Minibinder variants against the archaeal ribonuclease VapC

The starting design was an 83-residue helical minibinder: SRLVEMGVKHFKKAVEENKEVEPPRRIGILLGALLEIFATDDYNIKELEELKEEVKKILKKEGFEKLLPEVDYFVAVFIKKLQ

Its target was ribonuclease VapC from Archaea: MIVVDASALVKYILHEEGWDRVAFYIREMRPLYSVDHVVKEVGNALWKHSLKKVVDTTTVLKLFQAFLRLIETEVIVVEPEIKYVQSALEIALQEGITLYDALYIAQAQRLGAPMITSDRKQAEVATRLGIHVHLIA

This is the structural model for those sequences.
């Protein structure tokens, strides 16, 4: 099992540089876990790509639908953030990261699972807390 | 099988309808279409494996050979649900 954050999922969905490394870990380290907050983060990241005119609006909507199908089919198993949010707040206060980023770290700690992220600060914090991290940079 | 033929036809339609989308983004859309096909109808294991092979042929023809492992993975997820 492995925990995935929004940064890694966006690379996978958009097939950005490093997507193939994300795809490898998704296949080899199943089941894939995230928290339900990831849905809003991926949607917001796709919206930002549209604002920067990197991806047109029609394509953003289709890619977001593809992402939602990964959850619907349980290729990604999402858990309720409420399960982890108290632990996440403690991590956020201690490490100086956002509550949103700390959710994925709290999930990985509870599950005893490694993480995939493309965020260097996320990777640094998780490593300090004893989580094995696959940084896609 | 008729169900497999319908799934293949659906996937080919998705390929045609998205031919104007740039290749990296088109890949994500086509994977979503594949998942939709699997979720829409009650394929048995034999039919899922048959559909898998037909989809892989289409993807290879379209130049998306690097997606073939993802197709194998998604089909394996659906087969496990049937067991």
């Amino acid at each position: 099992m492995i925990v995935v954050d929004a940064s890694a999922l966006v690379k996978y969905i958009l097939h950005e540089e490093g997507w193939d490394r994300v795809a490898f870990y998704i296949r080899e380290m199943r089941p894939l876990y995230s928290v339900d907050h990831v849905v809003k983060e991926v949607g917001n990241a796709l919206w930002k790509h549209s604002l920067k005119k990197v991806v047109d609006t029609t394509t953003v909507l289709k890619l977001f639908q593809a992402f939602l199908r990964l959850i619907e089919t349980e290729v990604i198993v999402v858990e309720p953030e409420i399960k982890y949010v108290q632990s996440a707040l403690e991590i956020a206060l201690q490490e100086g990261i956002t509550l949103y980023d700390a959710l994925y770290i709290a999930q990985a700690q509870r599950l005893g699972a490694p993480m995939i992220t493309s965020d260097r600060k996320q990777a640094e914090v998780a490593t300090r807390l004893g989580i094995h991290v696959h940084l896609i940079a | 099988s008729r169900l497999v033929e319908m799934g293949v036809k659906h996937f080919k339609k998705a390929v045609e309808e998205n031919k104007e989308v740039e290749p990296p983004r088109r890949i994500g859309i086509l994977l979503g279409a594949l998942l939709e096909i699997f979720a829409t109808d009650d394929y048995n294991i034999k039919e899922l494996e048959e559909l898998k092979e037909e989809v892989k042929k289409i993807l290879k023809k379209e130049g998306f050979e690097k997606l073939l492992p993802e197709v194998d993975y998604f089909v394996a997820v659906f087969i496990k649900k049937l067991q």

Binder helix 2 lay across target L14 and H15 and the stretch from V55 to T73. Helix 4 met the target between Y12 and R30 and around L70 to V75, while helix 1 reached target K62. Structures and outcomes were computed rather than measured, with each shift in binding reflecting how a structure prediction model rated that variant's interface. All changes were in the binder, and each step was built on and compared with the current lead, initially the starting design.

Step 1. The changes were G to E at position 32 and E to I at position 70. G32, on helix 2, had grazed target A66 and R69; E70, on helix 4, had hydrogen-bonded to target Y12 and formed a salt bridge with R27. The pair was predicted to be severely damaging and was dropped. The variant could not be placed reliably. Lost polar bonds, crowding at the former glycine, or both could have been responsible.

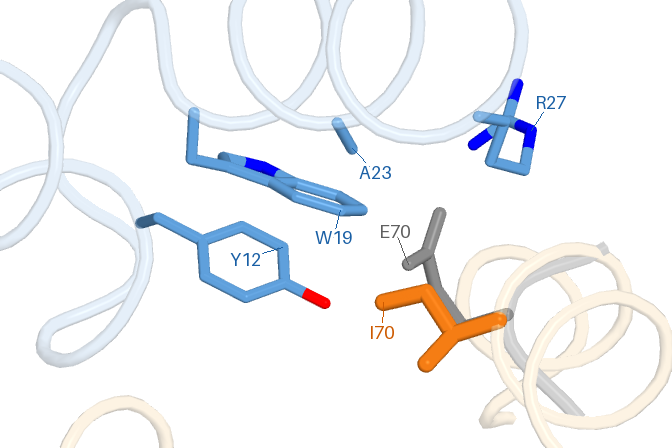
E to I at position 70, overlaid on the earlier pose near target Y12 and R27, with the old side chain gray, the new one orange and target residues blue. In every panel, a dashed line is a polar contact in that particular model; the description keeps to bonds found in a majority of the models.

Step 2. Helix 2 received R to Y at position 25 and G to N at position 32. R25 had rested against target L14, V55, T59 and L63, hydrogen-bonding to the L14 backbone; G32 had lain near target A66 and R69. Computed binding went down, so neither change was kept. Y25 retained the packing without the bond. N32 touched target A66 and bonded to R69, but binder I29 lost target L63, suggesting that bulk at 32 disturbed the helix's fit.

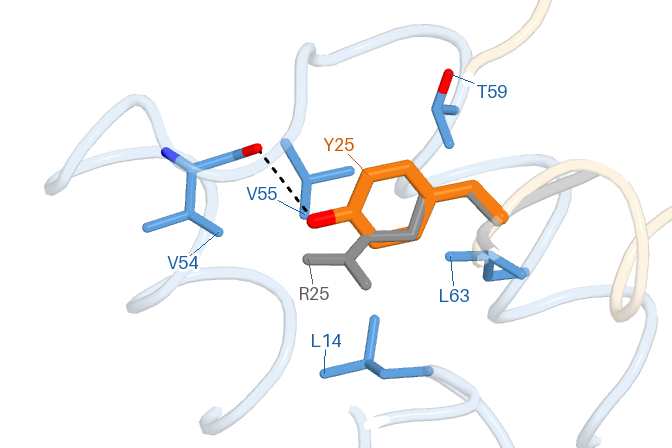
R to Y at position 25, among target L14, V55, T59 and L63.

Step 3. N to D at position 18 was paired with P to E at position 69. N18 had hydrogen-bonded to target K62, and P69 had leaned on target R27. This was expected to reduce affinity, and the starting design stayed. D18 formed a salt bridge with target K62, and E69 with target R27. These seemingly favorable contacts did not explain the decline, though exposed charge pairs often contribute little.

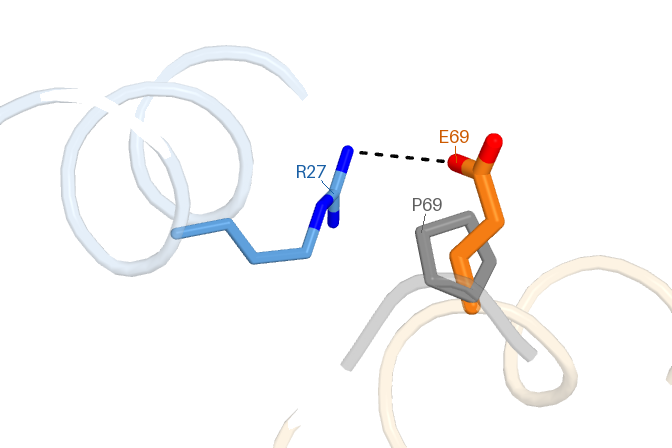
P to E at position 69, beside target R27.

Step 4. Next came P to K at position 24 and R to F at position 25. P24 had skimmed target L14 and H15, while R25 had covered target L14, V55, T59 and L63. The combination was predicted to be helpful and became the current lead. K24 packed against target H15, and F25 covered the same patch as arginine without its backbone bond. An uncharged ring plausibly suited that largely nonpolar surface, although either change could have supplied the gain.

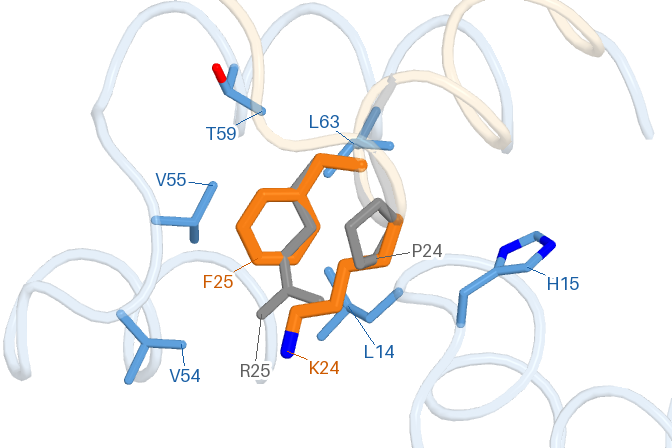
R to F at position 25 and P to K at position 24, with target L14, H15, V55 and L63.

Step 5. This variant carried F to Y at position 25 and E to D at position 36. F25 had occupied the target's L14 patch, and E36 had formed a salt bridge with target R69. Both together were predicted to be harmless, but were not adopted. Y25 and D36 kept the same partners, so these sites apparently accommodated an added hydroxyl and a shorter acid.

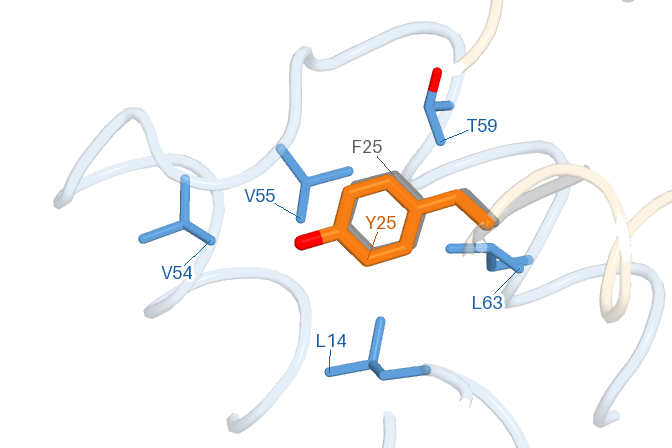
F to Y at position 25, near target L14, V55, T59 and L63.

Step 6. The changes were K to T at position 24 and I to Q at position 27, where both old residues had touched target H15. Computed binding stayed about level, and the current lead was retained. T24 and Q27 still met that histidine, joined by binder L67. The contact seemed to demand no particular side-chain chemistry at either position.

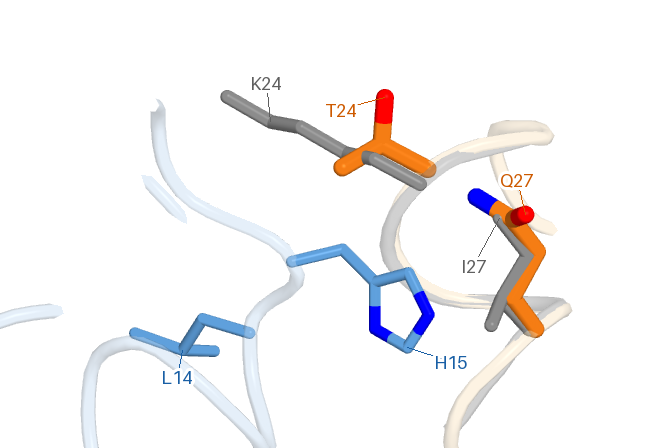
K to T at position 24 and I to Q at position 27, beside target L14 and H15.

Step 7. Helix 4 received E to L at position 70 and F to W at position 74. E70 had bonded to target Y12 and R27; F74 had packed against target L70 and V75. The pair was predicted to destabilize the complex greatly and was discarded. The new leucine touched target Y12 and A23 without polar bonds, and W74 made only glancing contact. Binder L67 gained target W19, while binder Y73 lost V75. Both missing bonds and poorer ring packing probably mattered.

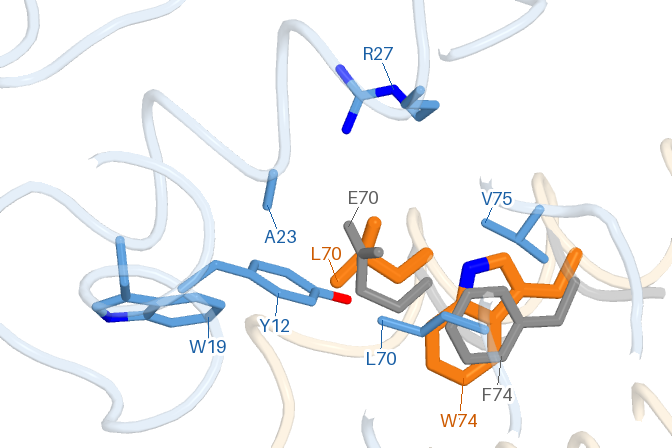
E to L at position 70 and F to W at position 74, with target Y12, R27, L70 and V75.

Step 8. N to W at position 18 accompanied I to Y at position 27. N18 had bonded to target K62, and I27 had touched target H15. The changes were predicted to be tolerated, with no clear gain, and were not carried forward. W18 found no lasting partner, whereas Y27 spread over target Y12, H15 and W19. Binder L31 also reached Y12, and binder K66 bonded to H15. Gains and losses may have cancelled, or each may have mattered little.

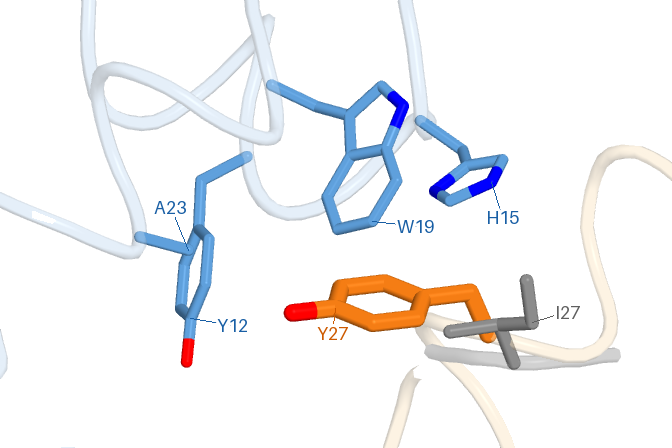
I to Y at position 27, near target Y12, H15 and W19.

Step 9. This step combined I to Y at position 29 with Y to Q at position 73. I29 had sat against target K62 and L63, and Y73 against target I26, R27, R30 and V75. Computed binding fell steeply, leaving the current lead in place. No dependable pose emerged. Crowding beneath helix 2 and loss of a broad ring surface on helix 4 were both possible causes.

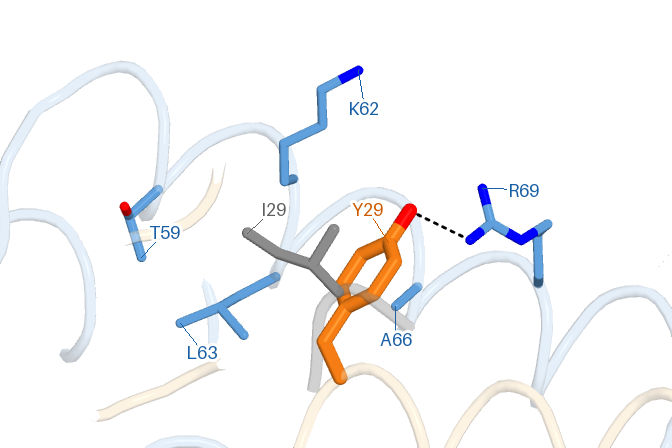
I to Y at position 29, with target K62, L63 and A66.

Step 10. The variant had F to V at position 25 and E to R at position 70. F25 had covered the target's L14 patch, and E70 had linked target Y12 and R27. It was expected to reduce affinity sharply and was set aside. Its placement was too uncertain to assign contacts. Valine offered less packing surface, and arginine may have been repelled by target R27.

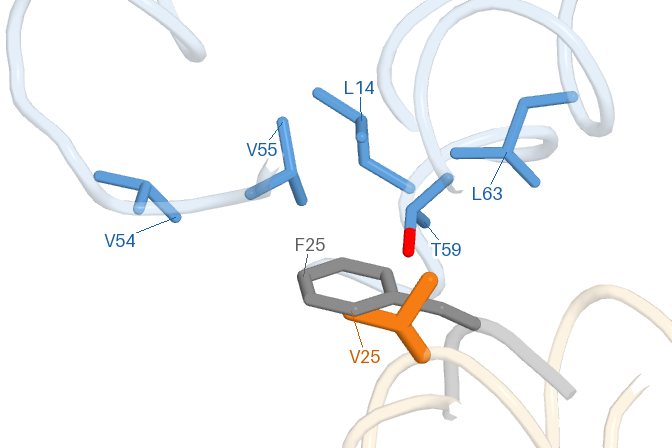
F to V at position 25, with target L14, V55, T59 and L63.

Step 11. The same sites received F to L at position 25 and E to Y at position 70, replacing the ring on the target's L14 patch and the acid bonded to target Y12 and R27. The result was predicted to be very harmful, and the current lead stood. L25 kept target L14, V55 and T59 but missed L63; Y70 packed only against target A23. Losing the glutamate's bonds was a likely cause, perhaps compounded by thinner packing at 25.

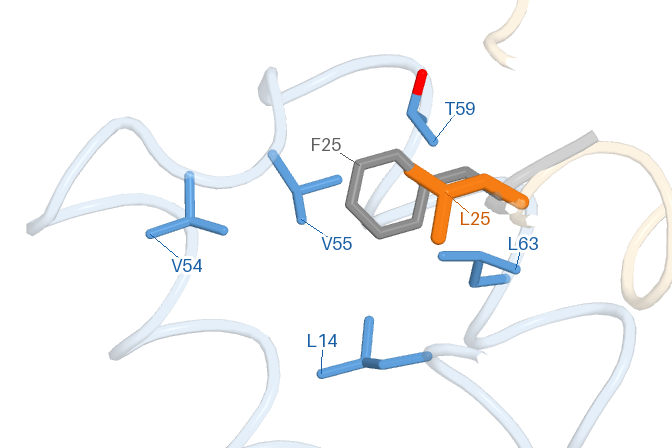
F to L at position 25, among target L14, V55, T59 and L63.

Step 12. The changes were A to L at position 39, on helix 2, and L to D at position 67, on helix 4. A39 had only brushed target T73, as L67 had target H15. Computed binding went up markedly, making this the current lead. L39 packed against target E72 and T73, D67 hydrogen-bonded to target H15 and touched W19, and binder V77 gained target V75. Longer reach at 39 and a hydrogen-bond acceptor at 67 probably made better use of two loose contacts, in unknown proportions.

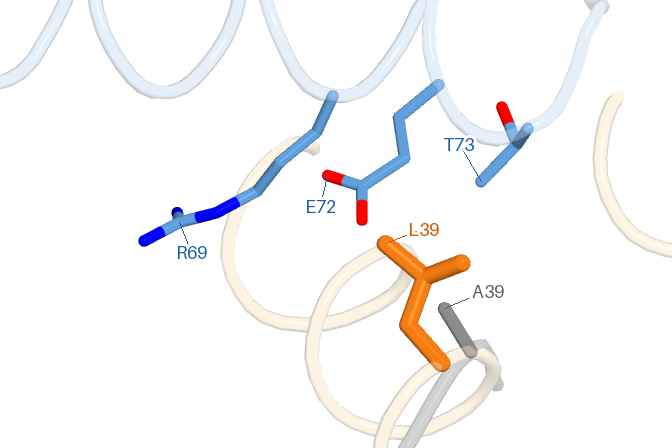
A to L at position 39, near target R69, E72 and T73.

Step 13. F to W at position 25 came with V to F at position 77. F25 had lain on the target's L14 patch, and V77 on target V75. The larger residues were predicted to destabilize the complex and were not kept. W25 preserved the packing and bonded to the target's L14 backbone, while F77 touched target E74 and V75. The added contacts left the decline unexplained.

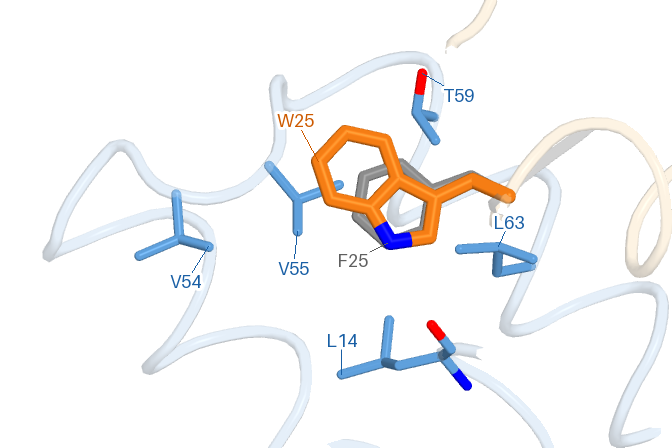
F to W at position 25, beside target L14, V55, T59 and L63.

Step 14. Next were V to Q at position 21, in a loop, and Y to W at position 73. V21 had grazed target T59; Y73 had nestled among target I26, R27, R30 and V75. Affinity was expected to drop, so the current lead remained. Q21 hydrogen-bonded to T59, and W73 exchanged target R30 for L32. Binder K24 gained contact with target H15, but binder E70 lost its packing on R27. The bigger ring may have unsettled its neighbor.

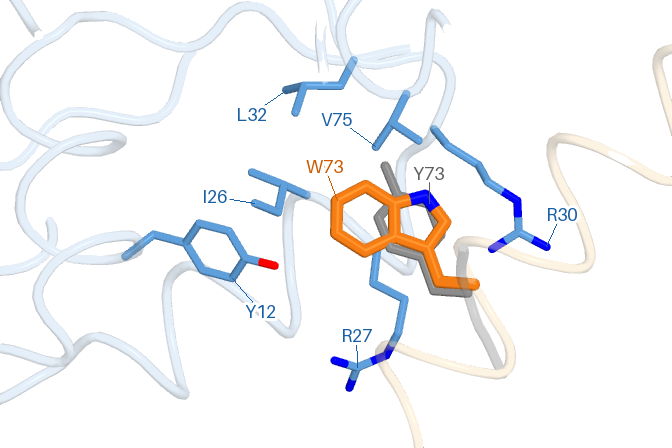
Y to W at position 73, among target I26, R27, R30, L32 and V75.

Step 15. This step joined F to Y at position 25 with D to L at position 67. F25 had covered the target's L14 patch, while D67 had bonded to target H15 and touched W19. The pair was predicted to be harmful and was dropped. Y25 kept the packing and binder K24 gained target H15, but L67 scarcely reached H15 or W19. Since Y25 had been tolerated in step 5, losing the aspartate was the likelier cause.

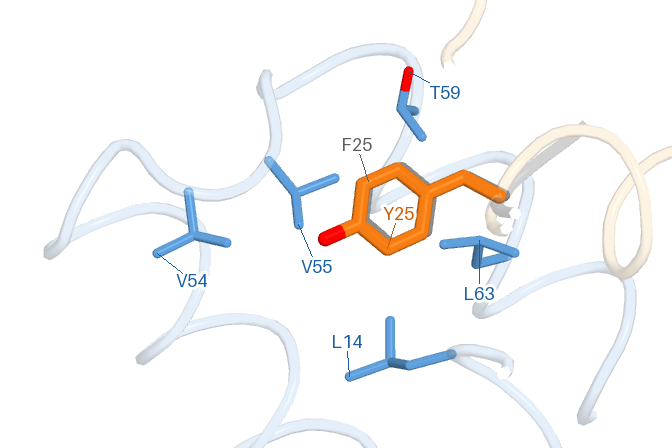
F to Y at position 25, with target L14, V55, T59 and L63.

Step 16. The changes were V to E at position 21 and Y to I at position 73. V21 had lightly touched target T59, and Y73 had spanned target I26, R27, R30 and V75. Computed binding went far down, and neither was retained. The binder shifted, with E21 forming a salt bridge to target R30 and I73 holding no steady contact. Binder I29 lost target L63, and binder K66 and D67 lost target W19. Removing the ring may have loosened helix 4 while the new acid favored another placement.

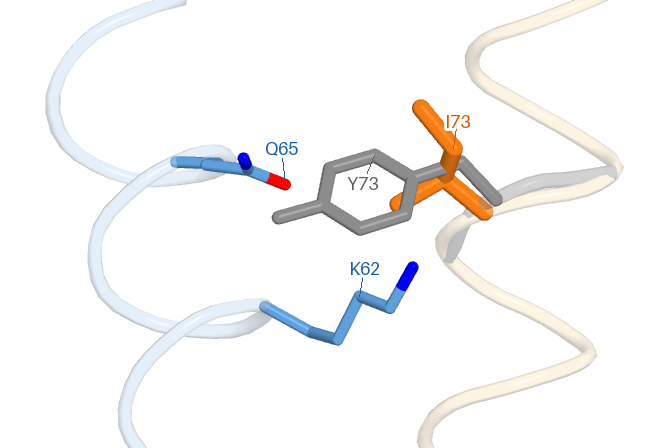
Y to I at position 73, with the old binder overlaid on the new pose and target K62 and Q65 drawn.

Step 17. D to Y at position 41 was combined with F to Q at position 78. D41, in a loop, had lacked a steady target partner; F78, on helix 4, had rested on target T73. The pair was expected to enhance affinity and became the current lead. Y41 also made no lasting contact. Q78 hydrogen-bonded to the T73 backbone, and binder K81 traded its own bond there for a salt bridge with target E74. That polar rearrangement plausibly helped, though an indirect effect of Y41 could not be excluded.

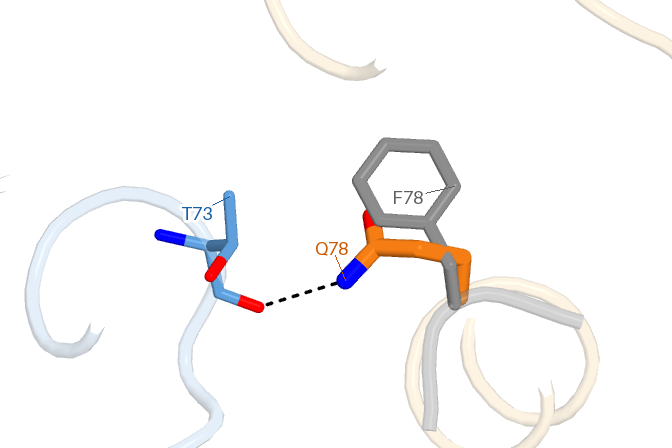
F to Q at position 78, beside target T73.

The best design overall came from step 17: SRLVEMGVKHFKKAVEENKEVEPKFRIGILLGALLEIFLTYDYNIKELEELKEEVKKILKKEGFEKDLPEVDYFVAVQIKKLQ

It carried K24, F25, L39, Y41, D67 and Q78. Its predicted binding was far better than that of the starting design, and its interface was modelled with confidence.

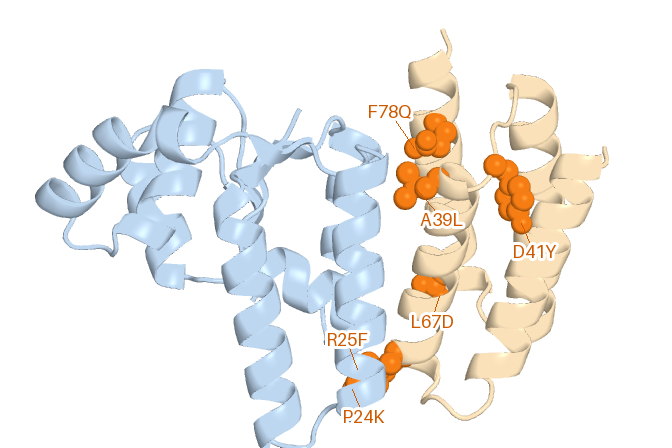
The final complex, with the target pale blue, the binder pale orange and side chains differing from the start as orange spheres.

On binder helix 2, the predictions favored phenylalanine at 25 over target L14, V55, T59 and L63, with tyrosine tolerated. The best design also placed aliphatic residues at 29, 35 and 39 along the target helix, and an acid at 36 facing target R69. Positions 24 and 27 accepted varied chemistry.

On helix 4, the predictions favored glutamate at 70, linking target Y12 and R27, and tyrosine at 73, spanning target I26, R27, R30 and V75. Every variant replacing either fared worse, though always alongside a second change. Around them, the preferred arrangement had aspartate at 67 for target H15, phenylalanine at 74 and valine at 77 against target V75, and glutamine at 78 and lysine at 81 for the target's T73 backbone and E74.

With the same caution about paired changes, the predictions argued against replacing binder E70 or Y73, enlarging binder G32, or putting small aliphatic residues or tryptophan at 25. Extra salt bridges and larger rings did not reliably raise computed binding. The favored designs kept the central contacts intact and added well-matched packing and hydrogen bonds around them.